The nanobody covered a largely helical surface of valyl-tRNA synthetase from Rhodobacterales, where leucines, alanines and a tyrosine lay among glutamines and arginines. All structures and binding effects described here were computed rather than measured.

Target sequence: MPMFKVAWLIGLLTLAGLAPASAQTRAYYGEEAQALQCAAYFSYTSLVLERRGLITQRRAQEGALQATAILGRHVSGTYSQKRKAFVAVLSQLPRAEGDLIEESIRYYNWCSERFLG

Starting binder sequence: QVQLQESGGGLVQAGGSLRLSCTTSGFTFSRAILSWFRQAPGEEREFVGAIDGRGGNTYYADSVKGRFTISRDNAKNTFYLQMNSLKTEDTAVYYCAALVRSPSTGDQNEYWGQGTQVTVSS

Co-folded model of the target and the binder:
């Protein structure tokens, strides 16, 4: 289990004068982590429901807009950092679609009130 | 061949107004999420606001809410940022962006314009 977030950070010192533009992986905690989770629910669950014919394309598109807004308003860092973190959250969502939908519905009102209100 | 091009940037006095345009091509405008971002010197690129290309819902950063309005003209594949009550803090390069989801795969792609300078003088 030698996980190496350190290798990402230290590589900068060996490239004297070529400091990276801040494309580093970033960990998020607390309210920002919650924002990332909520954005993932609005974006991905809407897509799943649309693909199953349970909501319209228009309704799913509203979910994508909501996710965009949450990431823009409630998650700090470079755009690349936010996208990488968001993709990581998507990968951790329940694989069984029924579990995903149930979890998303459970937190829908909280997410909406906290990050979209 | 997705293209986005900003126009309408320039110099304006504090308290003034300016309207930016983003002309787009190469994707289905009504199926995109259309956004404005800005970047001041030495700062991170910052979300300004977003609108559904089909219409209706908009969202804004707290720093611009009530002063900026996003709108669209689907017939022209163009969306706008109306900036009122401008402050020196609004000085930045403004970028338009589109998030486009493939209907067949569900993949999402982001496309960006080249940016237009807005300078608010006191």

Residues are numbered sequentially along each chain, not by an antibody scheme. Each variant carried one substitution in the template, the best design up to that point.

## Variant 1

Changing arginine 101 to tyrosine, in CDR3, gave a binder predicted to be far looser than the template. Both side chains rested against target Leu47, and binder Asp52 gained contact with target Leu65, so the contacts did not explain the loss. Arginine was retained.

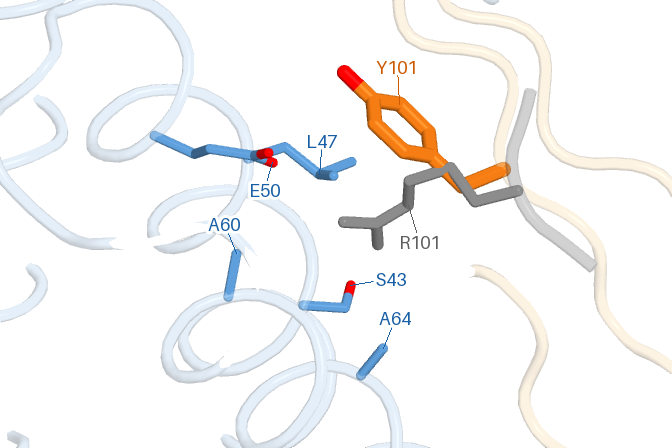
Arginine 101 (gray, old) to tyrosine (orange, new), with target residues including Ser43, Leu47 and Ala64 in blue. Here and below, any dashes link polar atoms that lie close in one sampled model; the description keeps to bonds found in a majority of the models.

## Variant 2

In CDR2, aspartate 52 to glutamate greatly weakened predicted affinity. Aspartate had packed against target Gln61 and hydrogen-bonded to it, whereas glutamate only grazed target Arg58, Glu62 and Leu65. Although the backbone of binder Arg31 gained a bond to Gln61, the longer acid seemed to fit this template poorly and was discarded.

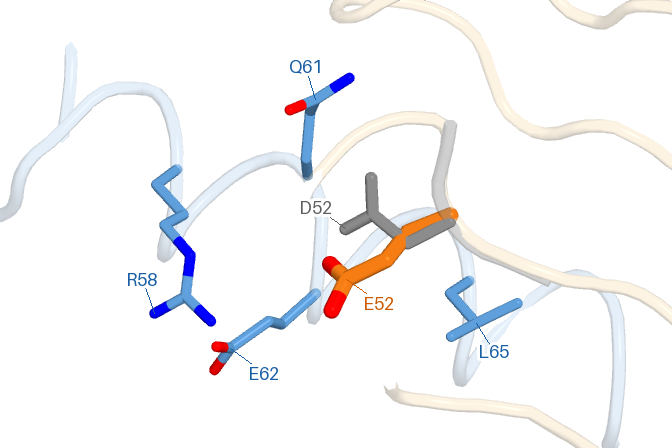
Aspartate 52 to glutamate, with target Arg58, Gln61, Glu62 and Leu65.

## Variant 3

With leucine 99 to phenylalanine, in CDR3, predicted affinity improved. Leucine had lightly touched target Thr68; phenylalanine also brushed target Tyr79, while binder Glu110 lost its packing against target Arg83. The larger aromatic ring may have filled the space better, though such light contacts were thin evidence. This variant became the template.

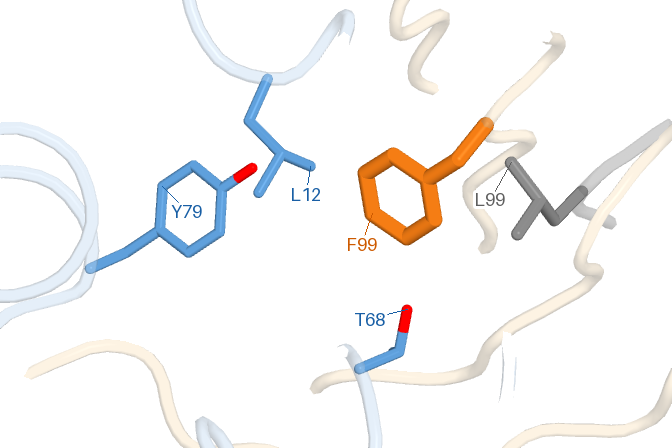
Leucine 99 to phenylalanine, with target Leu12, Thr68 and Tyr79.

## Variant 4

Tyrosine 59 to leucine, when placed in CDR2, shifted predicted binding sharply for the worse. Tyrosine had spanned target Leu65, Gln66, Ala69 and Leu116, a patch suited to a broad ring. The variant could not be positioned reliably, so lost coverage was only a plausible explanation. The template stood.

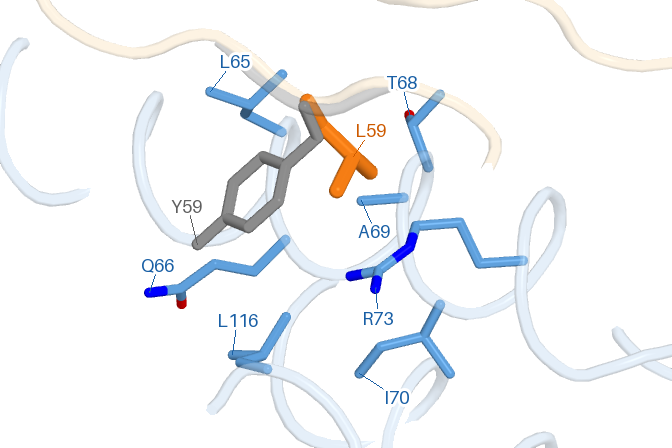
Tyrosine 59 to leucine, overlaid on the template's pose, with target residues including Leu65, Gln66, Ala69 and Leu116.

## Variant 5

After isoleucine 51 to glutamate, in CDR2, modelled target engagement was comparable to the template's. Either residue scarcely reached target Leu65, which may explain why a charge was tolerated. Binder Ser30 and Asp52 lost hydrogen bonds to target Gln61, while the backbone of binder Arg31 gained one. The substitution was not kept.

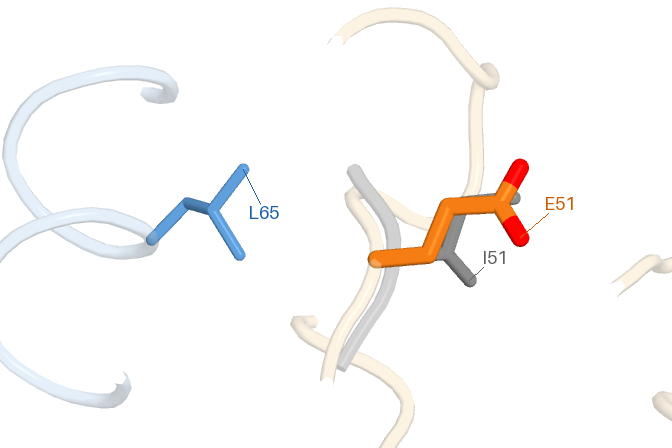
Isoleucine 51 to glutamate, with target Leu65.

## Variant 6

Benchmarked against the template, tyrosine 59 to valine ranked lower for predicted binding. Valine kept contact with target Leu65 and Ala69 but not Gln66 or Leu116. Binder Phe47 traded contact with target Arg73 for Thr68, and binder Pro103 met target Leu47. As with leucine, a smaller aliphatic group apparently could not replace the ring, and tyrosine stayed.

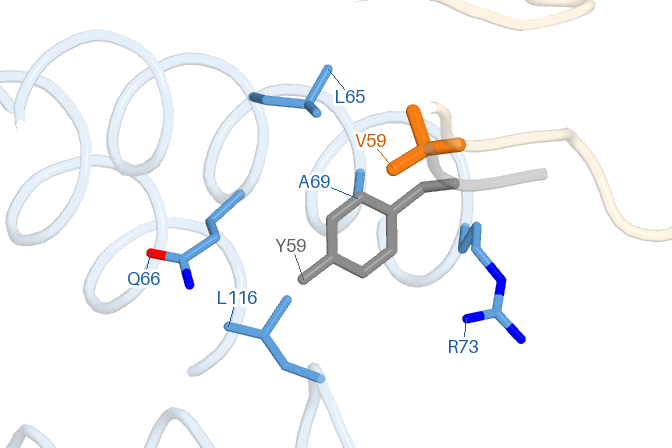
Tyrosine 59 to valine, with target Leu65, Gln66, Ala69, Arg73 and Leu116.

## Variant 7

Changing glutamine 108 to valine, in CDR3, gave a binder expected to be much looser. Glutamine had only skimmed target Ser43 and Leu47, and valine made no persistent contact. Binder Phe47 gained packing with target Ala69, but binder Arg101 lost its hydrogen bond to target Ser46 and its contact with target Ala64. The branched, nonpolar residue may have disturbed the loop, and it was rejected.

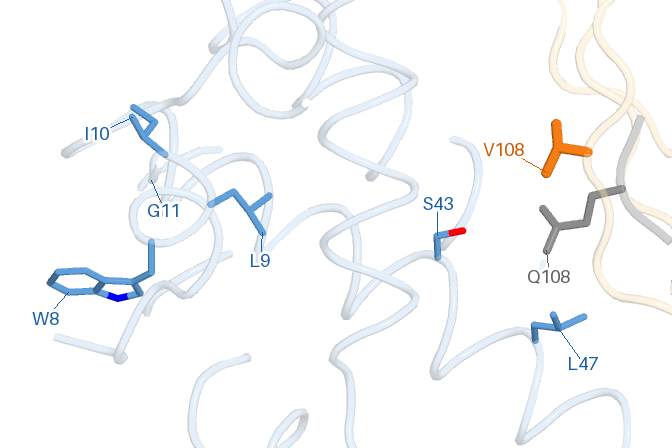
Glutamine 108 to valine, with target residues including Trp8, Ser43 and Leu47.

## Variant 8

In CDR3, proline 103 to aspartate improved predicted affinity. Proline had lain against target Glu50 and Arg51; aspartate instead hydrogen-bonded to Arg51 through its own backbone. Replacing proline frees a backbone amide and relaxes the loop, and a negative charge could suit the nearby arginine, although no salt bridge appeared. This variant, carrying Phe99 and Asp103, became the template.

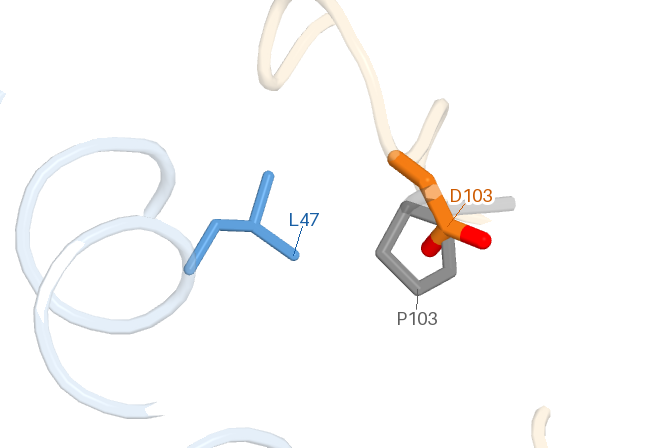
Proline 103 to aspartate, with the earlier binder overlaid on the new pose and target Leu47 drawn.

## Variant 9

With arginine 31 to lysine, in CDR1, predicted affinity was essentially maintained. Arginine had grazed target Gln57 and Gln61, and lysine grazed only Gln61. Exchanging positive residues at so marginal a contact probably mattered little. The template was unchanged.

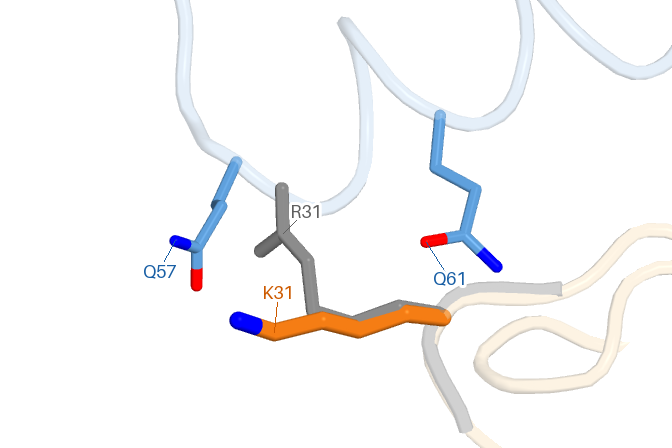
Arginine 31 to lysine, with target Gln57 and Gln61.

## Variant 10

Glutamate 110 to isoleucine, when placed in CDR3, shifted predicted binding very unfavorably. Glutamate had packed against target Tyr79 and Arg83 and formed a salt bridge with the latter. No dependable pose emerged for the variant, but a hydrocarbon side chain cannot supply that charge pairing, a likely reason for the loss. Glutamate was retained.

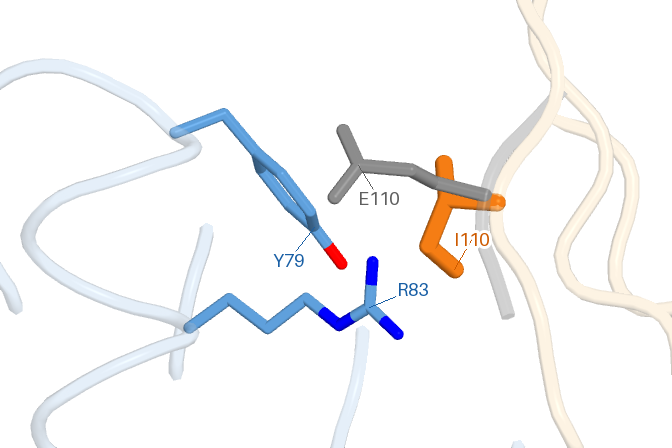
Glutamate 110 to isoleucine, overlaid on the template's pose, with target Tyr79 and Arg83.

## Variant 11

Arginine 54 to asparagine, in CDR2, had little effect on modelled target engagement. A hydrogen bond to target Gln57 and packing against target Arg58 gave way to glancing contacts with these residues and Gln61. Binder Arg31 settled against Gln57, perhaps compensating. The substitution was not carried forward.

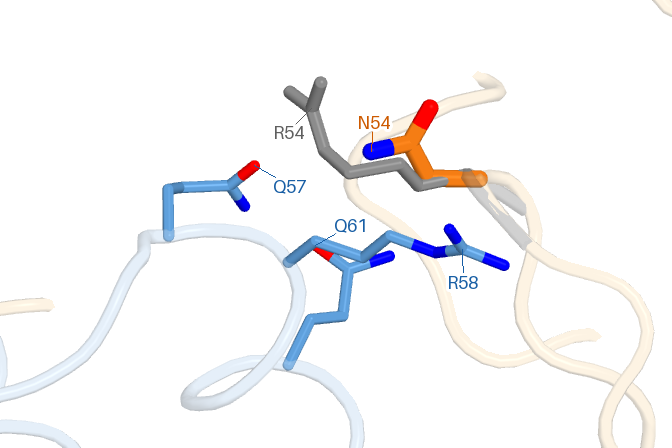
Arginine 54 to asparagine, with target Gln57, Arg58 and Gln61.

## Variant 12

Compared with the template, glutamate 110 to tyrosine ranked far lower for predicted binding. The model could not place this variant with certainty. Tyrosine offers a ring and a hydroxyl but, like isoleucine, no negative charge, which again suggested that the salt bridge to target Arg83 mattered. Glutamate stayed.

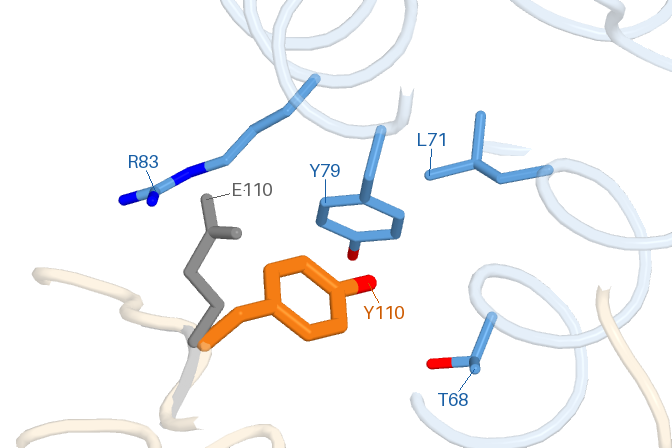
Glutamate 110 to tyrosine, overlaid on the template's pose, with target Thr68, Leu71, Tyr79 and Arg83.

## Variant 13

Changing threonine 105 to isoleucine, in CDR3, gave a binder predicted to be on par with the template. Threonine had brushed target Tyr44 and Leu90, whereas the more hydrophobic isoleucine packed against Tyr44.

Elsewhere, binder Tyr60 and Gln108 gained hydrogen bonds to target Arg73 and Tyr79, respectively, and binder Gly106 switched its backbone bond from target Ser43 to Arg83. Binder Arg101 lost contacts with target Ala60 and Ala64. Gains and losses seemingly cancelled, and threonine was kept.

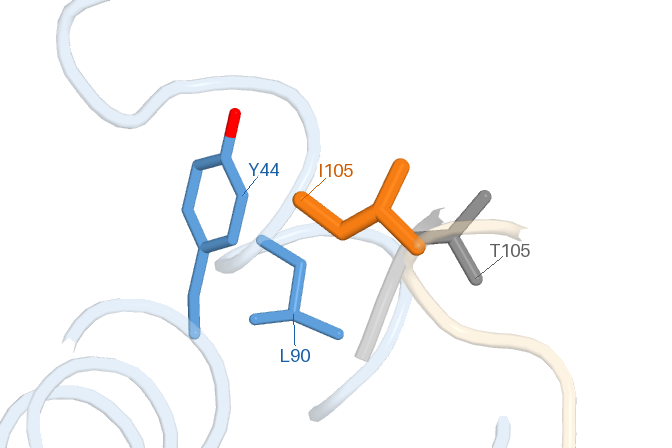
Threonine 105 to isoleucine, with target Tyr44 and Leu90.

## Variant 14

Arginine 101 to lysine severely weakened predicted affinity. In this template, arginine hydrogen-bonded to target Ser46 and the backbones of target Ser43 and Ala60, while packing against Ser43, Leu47 and Ala64. Lysine kept only the Leu47 contact, and binder Asp107 lost its packing with target Val87.

Positive charge alone appeared insufficient. Arginine's flat guanidinium group can donate hydrogen bonds over a spread that neither lysine nor tyrosine matches. The template stood.

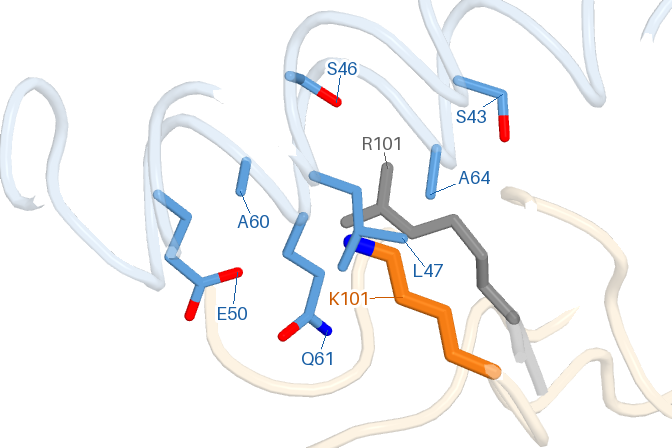
Arginine 101 to lysine, with target residues including Ser43, Ser46, Leu47, Ala60 and Ala64.

## Variant 15

With serine 102 to phenylalanine, in CDR3, predicted affinity worsened greatly. Serine had just reached target Leu47, and phenylalanine found no stable partner. Binder Glu44 gained contact with target Thr78, but binder Asp107 lost its packing with target Val87, and binder Gln108 lost hydrogen bonds to target Thr68 and the Ala64 backbone. The bulky ring probably distorted the loop, and it was discarded.

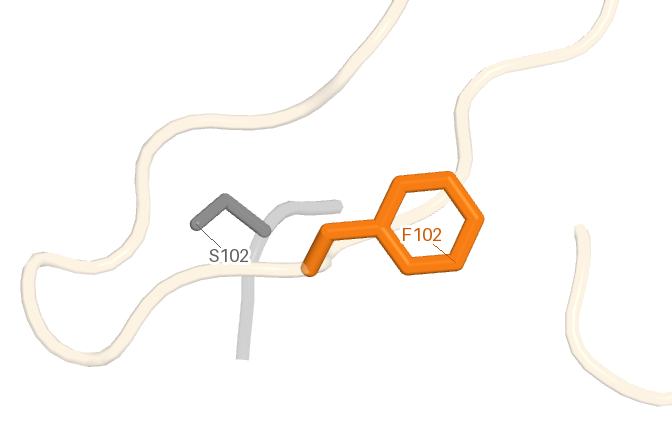
Serine 102 to phenylalanine, with no target residue near enough to draw.

## Variant 16

Aspartate 52 to glutamate, when placed in the current template, left predicted binding about where it was. The hydrogen bond and packing with target Gln61 became faint contacts with Gln61, Glu62 and Leu65, and binder Arg54 lost its packing against target Arg58. Aspartate was kept.

The same substitution had been very costly in the starting design. The template now carried Phe99 and Asp103, and its CDR3 contacts may have cushioned the loss.

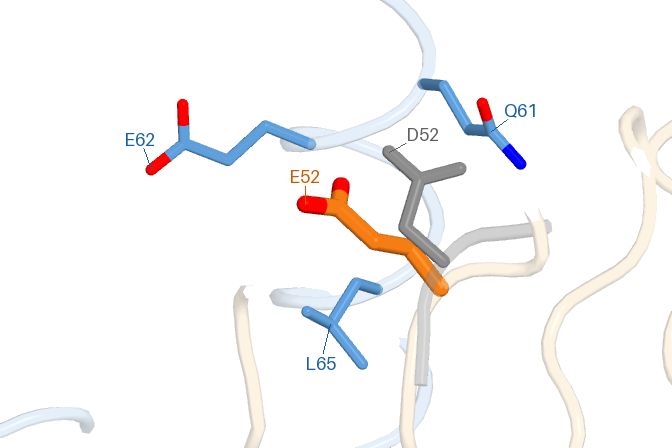
Aspartate 52 to glutamate, with target Gln61, Glu62 and Leu65.

## The resulting design

The best design combined leucine 99 to phenylalanine with proline 103 to aspartate. It ranked far above the start for predicted binding, and its interface was modelled with confidence.

Final binder sequence: QVQLQESGGGLVQAGGSLRLSCTTSGFTFSRAILSWFRQAPGEEREFVGAIDGRGGNTYYADSVKGRFTISRDNAKNTFYLQMNSLKTEDTAVYYCAAFVRSDSTGDQNEYWGQGTQVTVSS

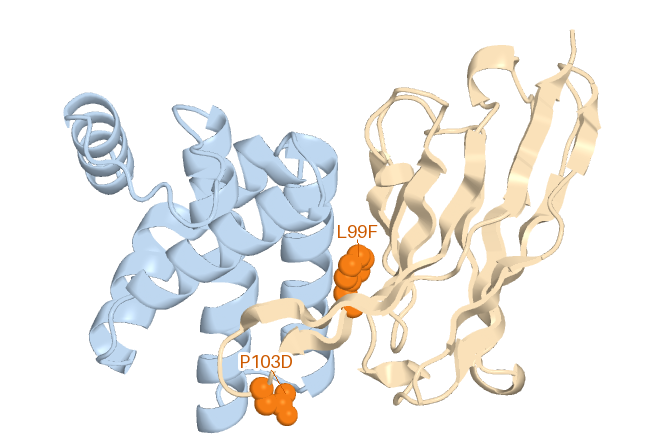
The final complex, with the target pale blue, the binder pale orange, and binder Phe99 and Asp103 as orange spheres.

The predictions favored three binder side chains as anchors: arginine at 101, bonding to target Ser43, Ser46 and Ala60; glutamate at 110, pairing with target Arg83; and tyrosine at 59, covering target Leu65, Gln66, Ala69 and Leu116. They also favored phenylalanine at 99, which packed against target Thr68 and Tyr79 in the final model, and aspartate at 103, beside target Arg51. Binder Ile33, Phe37, Phe47 and Trp112 supplied further packing but were never varied.

Binder positions 31, 51, 54 and 105 each tolerated the one substitution tried, without predicted gain, and aspartate was the safer acid at 52. The predictions argued against smaller aliphatic residues at 59, uncharged residues at 110, and even lysine at 101. They also favored keeping serine at 102 and glutamine at 108, where hydrophobic replacements cost contacts elsewhere in CDR3.